# A minibinder against an actinomycete uracil-DNA glycosylase-like protein

The binder covered a largely hydrophobic surface on a uracil-DNA glycosylase-like domain-containing protein from Actinomycetes: a strand flanked by helices, with charged side chains around the rim. The binding effects described here, like the structures behind them, were computed rather than measured.

Target sequence: MSQGPEGYDAGPYVPEGAGLRALRDAAAGCQGCPLYREATQTVFGAGDTSARMLLVGEQPGDQEDRQGRPFVGPAGGVLDRALGEAGIDPEGTYVTNAVKHFKFEPARRGKRRIHKAPDLKEIRACKPWLAEERAAMHAGLVADLKVAARLLG

Starting binder, 67 residues: SPSSESDEARFDRMFARMERMFAEFREEARRRGLRRRPVPRIVDLSTGEVEPLRDRNGEPFLVDADQ

The predicted pose of the binder on its target:
């Protein structure tokens, strides 16, 4: 992996061993790559640790950036339809993106912002957030399995 | 022990798979002249499997880039 001189890394902003609420609060201040400069806000994942299915997109879009929530724009509609066709209960899912800031082409006056794919450097810089989201989900799964094991014994 | 897979190592493998799937999707969209982005990947937390969401024709779901 190439590590440019800019020091692309969200790691310093991520609290260790935190739950999803604390991670979300900390992520609001992440400056681990340059994308925070033009984005309206951080868009963190949504759901809770009782969810068993983790869904990972690439990055927020324009409506997600404006609202601060993942998958609330047209991508959200496509996701909802896909989950329905797959027979997956959306309440059993935690949804997030690999990159937590909207990246878009340079603004044109009066024009809507057009999505631009993140670079690998940006995706990898944001990786520590996804690692902690998954860790929080895994801990929730283990806790639920321990409760189930006690009920069966 | 480096011979037993740590949770960090499992995550790193899953992340690498996800990176590759995003890159492959962008290349396919570019070849087709489409400005679209991938729909989320499913990660099964119990097994660590990473799977794309696909329609009934086996094709990935697509979202327009201006969305």
């Amino acid at each position: 992996m190439s590590q440019g001189p800019e020091g692309y890394d969200a790691g310093p902003y991520v609290p260790e061993g935190a739950g999803l609420r604390a991670l979300r609060d900390a992520a609001a201040g992440c400056q681990g790559c340059p994308l925070y400069r033009e984005a309206t806000q951080t868009v963190f994942g949504a759901g809770d640790t009782s969810a068993r299915m983790l869904l990972v997109g690439e990055q927020p879009g324009d409506q997600e950036d404006r609202q601060g929530r993942p998958f609330v724009g047209p991508a959200g509609g496509v996701l909802d339809r896909a989950l329905g066709e797959a027979g997956i209960d959306p309440e059993g899912t935690y949804v997030t993106n690999a990159v937590k800031h909207f990246k878009f082409e340079p603004a044109r006056r009066g024009k809507r912002r057009i999505h631009k794919a993140p670079d690998l450097k940006e995706i990898r810089a944001c990786k520590p957030w996804l690692a902690e989201e998954r860790a929080a989900m895994h801990a929730g799964l283990v806790a639920d399995l321990k409760v189930a094991a006690r009920l069966l014994g | 022990s480096p011979s037993s897979e740590s949770d960090e190592a499992r995550f790193d493998r899953m992340f690498a798979r996800m990176e590759r799937m995003f890159a492959e999707f962008r290349e396919e969209a570019r070849r087709r002249g489409l400005r679209r982005r991938p729909v989320p990947r499913i990660v099964d937390l119990s097994t660590g499997e990473v799977e794309p969401l696909r329609d009934r024709n086996g094709e990935p779901f697509l979202v327009d880039a201006d969305q």

The binder's first helix lay across target K127, L130 and R134. Its second strand paired with target L54 and V56, while loop residues covered target V78, L79 and A82. Each variant was built on, and compared with, the best design so far, the incumbent.

## 1. R56E

R56E left predicted binding about the same. This binder loop arginine had formed a salt bridge with target E85, which the like-charged glutamate hardly reached. The bridge apparently contributed little, and the starting design remained the incumbent.

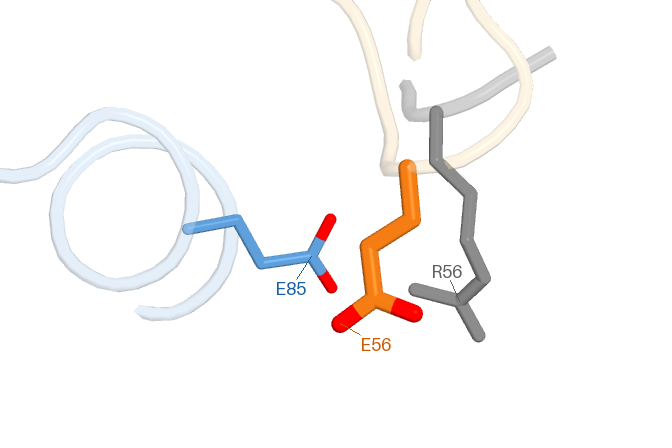
R56E beside target E85, with the old side chain gray, the new one orange and target residues blue. These views use one predicted model apiece and draw its polar contacts as dashes; some don't hold up in repeat predictions, and the text doesn't count them.

## 2. D12Q

With D12Q, the binder was about as likely to bind, by the model. In its first helix, a salt bridge to target K127 became a hydrogen bond, suggesting that a neutral polar partner sufficed. The substitution was not kept.

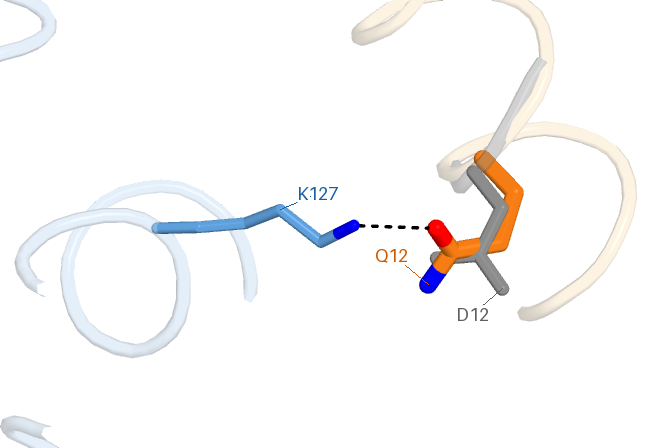
D12Q with target K127.

## 3. R56Q

R56Q made no appreciable difference to predicted binding. Glutamine also gave up the salt bridge and scarcely contacted target E85. Since neither removing nor reversing the charge mattered much, this pairing looked dispensable, though R56 stayed.

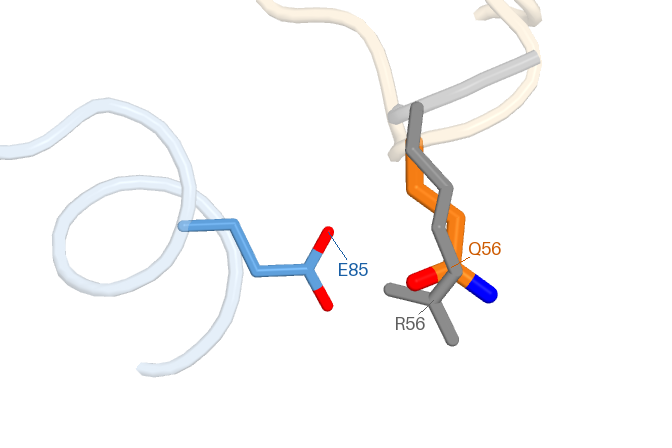
R56Q next to target E85.

## 4. F15W

The model found F15W about as likely to bind as the incumbent. From the binder's first helix, tryptophan preserved the packing on target I123, K127 and L130 while exchanging R124 for A98. The site seemed to accommodate the larger ring without rewarding it, and phenylalanine was retained.

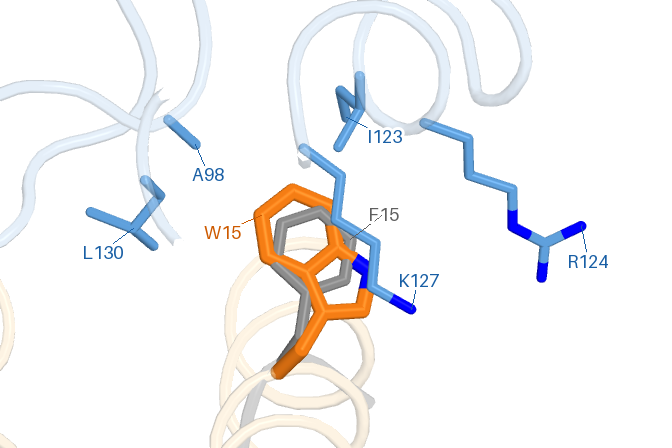
F15W among target A98, I123, R124, K127 and L130.

## 5. D66E

Predicted binding held steady with D66E. Both acids, in the binder's C-terminal loop, packed on target I114. The extra methylene found no new partner, and the incumbent stood.

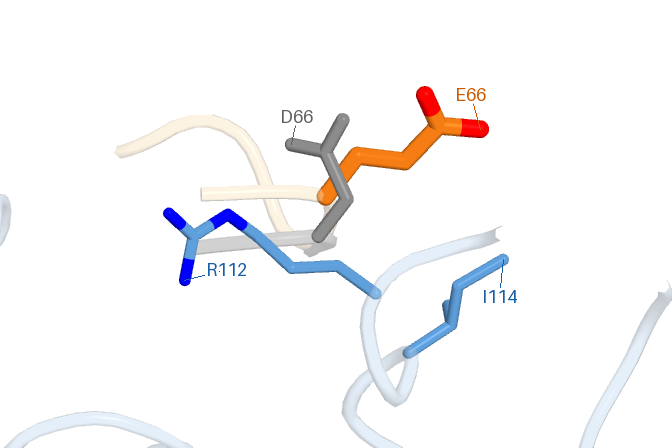
D66E near target R112 and I114.

## 6. R41M

R41M was predicted to boost binding and became the incumbent. In the binder's second strand, either residue made the same backbone hydrogen bond with target V56. Nearby, packing on target M53 passed from binder I42 to D44. These contacts do not readily explain the gain, although an uncharged side chain may have been better suited to pairing with a hydrophobic strand.

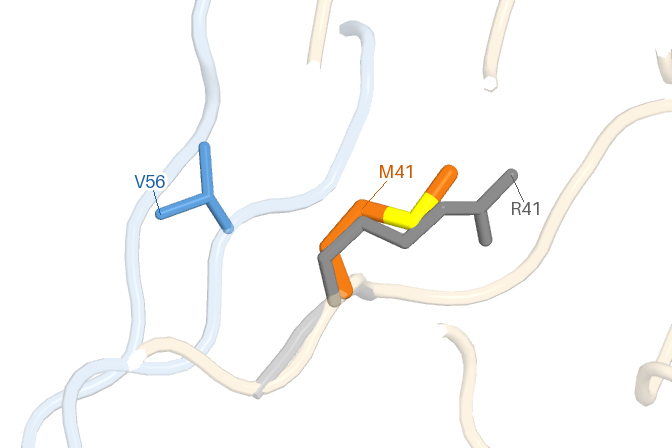
R41M opposite target V56.

## 7. P40A

P40A made the binder more likely to bind, by the model, and was carried forward. The proline, just before the second strand, had packed on target L55, V56, G57, F71 and L79, whereas alanine only grazed this pocket. Its neighbors gained, however: binder V39 reached target A75, and I42 recovered target M53. A smaller residue, free of proline's ring, may have let the whole segment settle better.

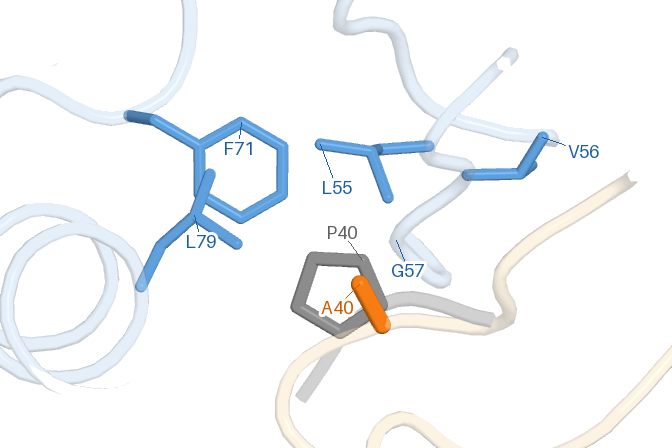
P40A facing target L55, V56, G57, F71 and L79.

## 8. F15M/V39P/F61I

Together, F15M/V39P/F61I were predicted to diminish binding. Methionine in the binder's first helix kept target K127 and L130 but lost I123 and R124. In the loops, P39 surrendered valine's packing on target A75, V78 and L79, and I61 surrendered phenylalanine's on target V78, A82 and E85. Thinner hydrophobic coverage on both sides of the strand plausibly caused the decline, but no single substitution could be blamed. All were discarded.

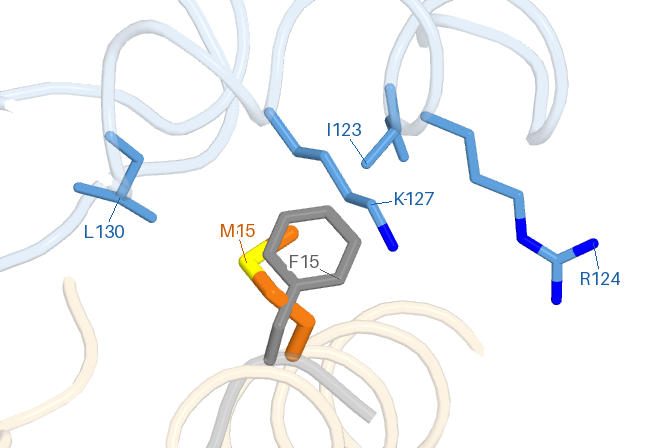
F15M with target I123, R124, K127 and L130.

## 9. A40M

The A40M variant was less likely to bind, by the model, so alanine stayed. Methionine restored the loop's packing on target L55, V56, G57, F71 and L79, but binder V39 lost target A75 and binder E19 lost target L120. Both proline and methionine thus touched more of the pocket than alanine yet fared worse, suggesting that bulk here compromised the fit elsewhere.

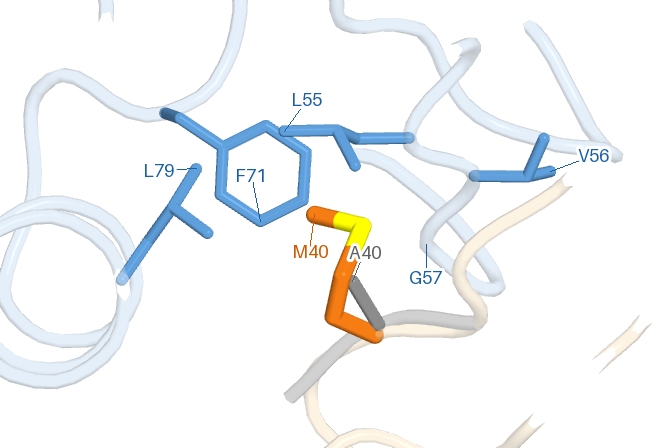
A40M against target L55, V56, G57, F71 and L79.

## 10. D7Q/R10D/V39L

D7Q/R10D/V39L had little net effect on predicted binding. In the binder's first helix, Q7 traded a salt bridge with target R134 for packing on H138, while R10D removed a positive charge from beside that same arginine. Losing an attraction and a repulsion may have balanced out. In the loop, L39 covered target A75, V78 and L79 as valine had. The incumbent was unchanged.

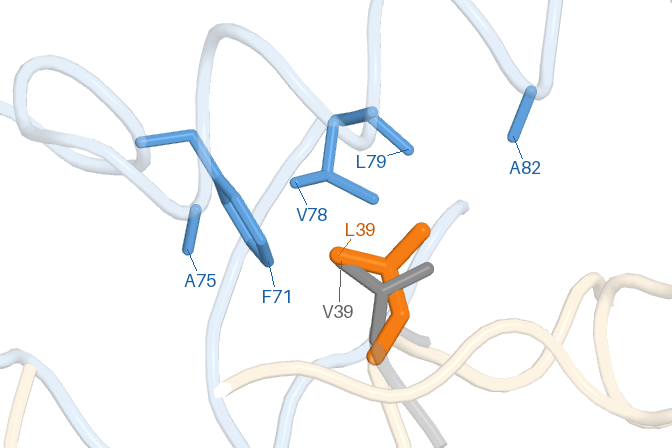
V39L with target F71, A75, V78, L79 and A82.

## 11. L45M

L45M neither boosted nor diminished predicted binding noticeably. In the loop after the binder's second strand, methionine retained the backbone hydrogen bond to target R52 and the packing on R52, L54, R134 and M137, and extended to H138. Leucine apparently covered this patch well enough, and it was kept.

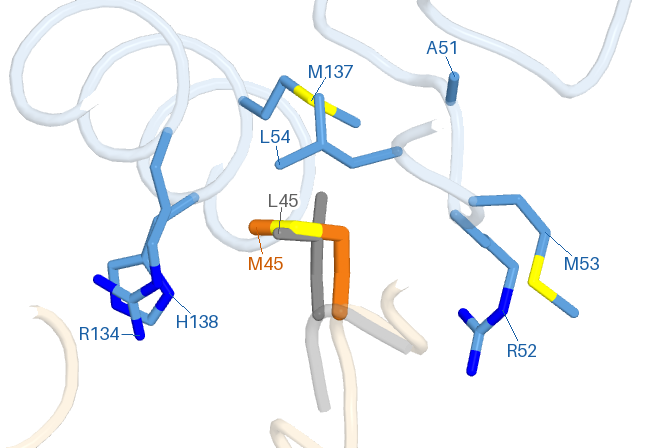
L45M amid target A51, R52, M53, L54, R134, M137 and H138.

## 12. L62F

By the model, L62F was about as likely to bind as the incumbent, and it was set aside. Leucine and phenylalanine alike, in the binder's fourth strand, only brushed target V78, so the ring probably had little to pack against.

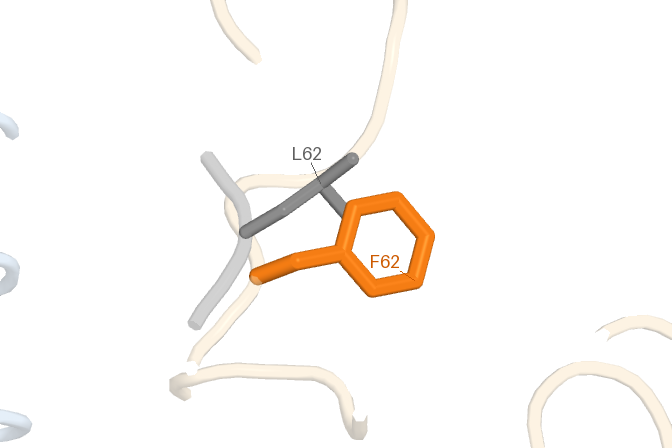
L62F, with no target residue near enough to be drawn.

## 13. E19D/V63I/D66H

Combining E19D/V63I/D66H left the binding prediction essentially level. The shorter D19 in the binder's first helix lost the salt bridge to target R124 and the packing on L120. In the fourth strand, I63 kept target A75 and swapped V78 for P74. Loop residue H66 maintained its contacts with target I114 and H115 and added a backbone hydrogen bond to R112. Gains may have offset losses, and none of these substitutions was adopted.

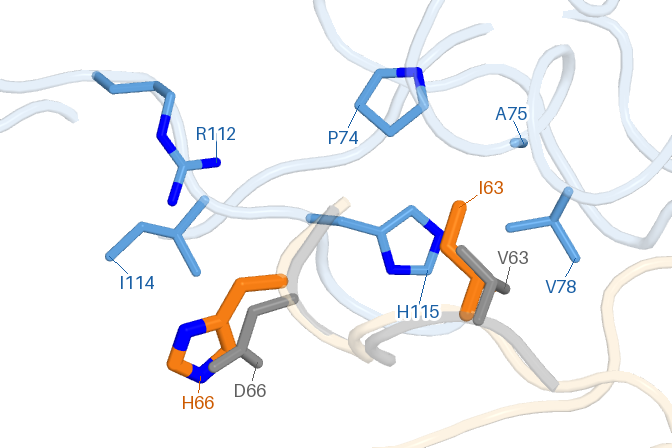
D66H and V63I with target P74, A75, V78, R112, I114 and H115.

## 14. M41L/G48L/A65L

M41L/G48L/A65L was predicted to boost binding and took over as the incumbent. Binder L41 preserved the strand pairing with target V56. In the third strand, where glycine had made no lasting contact, L48 packed on target R134, whose long aliphatic stem can accommodate a hydrophobic neighbor. Loop residue L65 packed on target H115 in place of alanine's backbone hydrogen bond.

Elsewhere, binder R35 gained a hydrogen bond to the backbone of target H115, and R37 a salt bridge with target E58. Binder M14 lost target R134, and D66 lost target I114 and H115. The new packing may have helped, but the leucines were not tested separately.

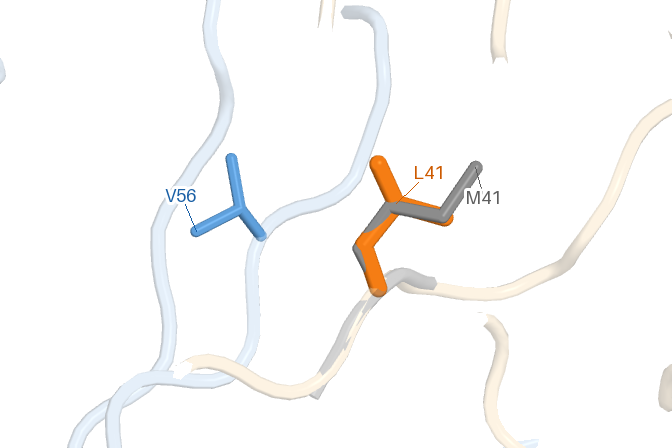
M41L opposite target V56.

## 15. L45M

On the new incumbent, L45M again left predicted binding much as it was. Methionine kept the binder loop's contacts with target R52, R134 and M137 and added L54. Extra reach again seemed to offer little, so leucine remained.

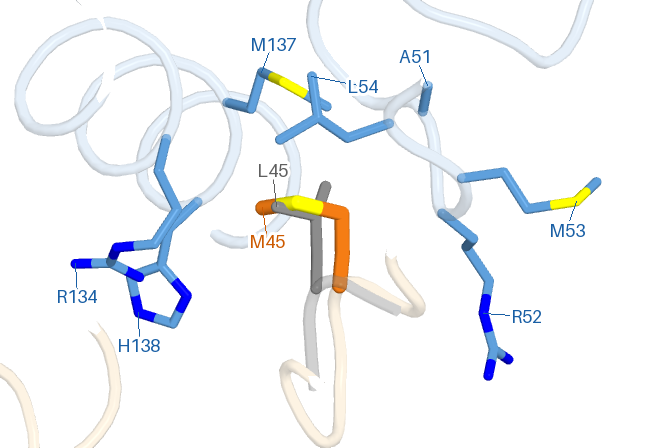
L45M surrounded by target A51, R52, M53, L54, R134, M137 and H138.

## 16. R37I

R37I was about as likely to bind, by the model, and was not retained. Isoleucine in the binder's first strand still packed on target E58 but lost the salt bridge to it and the hydrogen bond to the backbone of target Q59. Those polar contacts may have mattered little, or been offset by binder L45 gaining contacts with target R134 and H138.

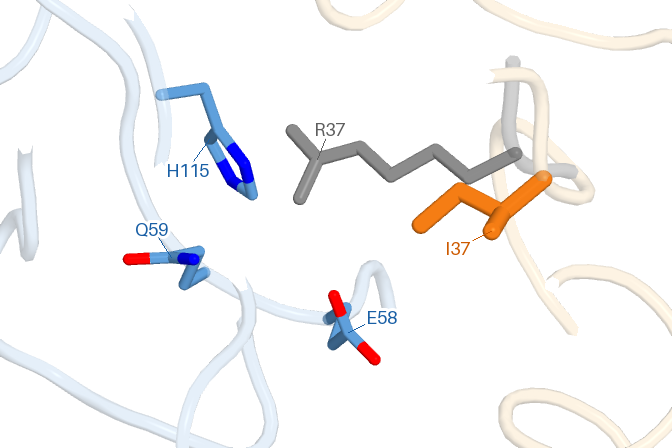
R37I near target E58, Q59 and H115.

## What the target wants

The best design came from variant 14 and differed from the start by P40A/R41L/G48L/A65L. It was far more likely to bind than the starting design, by the model, and its interface was predicted with confidence.

Final binder: SPSSESDEARFDRMFARMERMFAEFREEARRRGLRRRPVALIVDLSTLEVEPLRDRNGEPFLVDLDQ

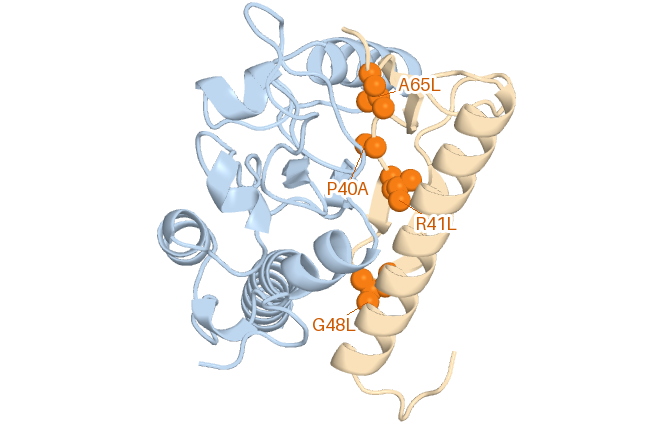
The final complex, with the target pale blue, the binder pale orange and side chains that differ from the start as orange spheres.

The predictions favored a hydrophobic interface organized around backbone pairing of binder positions 41 and 43 with target V56 and L54. Position 41 did better uncharged, as methionine or leucine, and position 40 did best as a small alanine.

On one side, binder F11, F15 and M18 covered the surface around target L130, with leucine or methionine at 45 against target M137. On the other, binder V39, F61 and V63 covered the helix bearing target V78 and A82. Leucines at 48 and 65, against target R134 and H115, were favored as part of a set.

Changes to the rim salt bridges brought little predicted benefit or harm. The predictions argued against arginine at 41, proline or methionine at 40, and reducing the hydrophobic packing at 15, 39 and 61 together.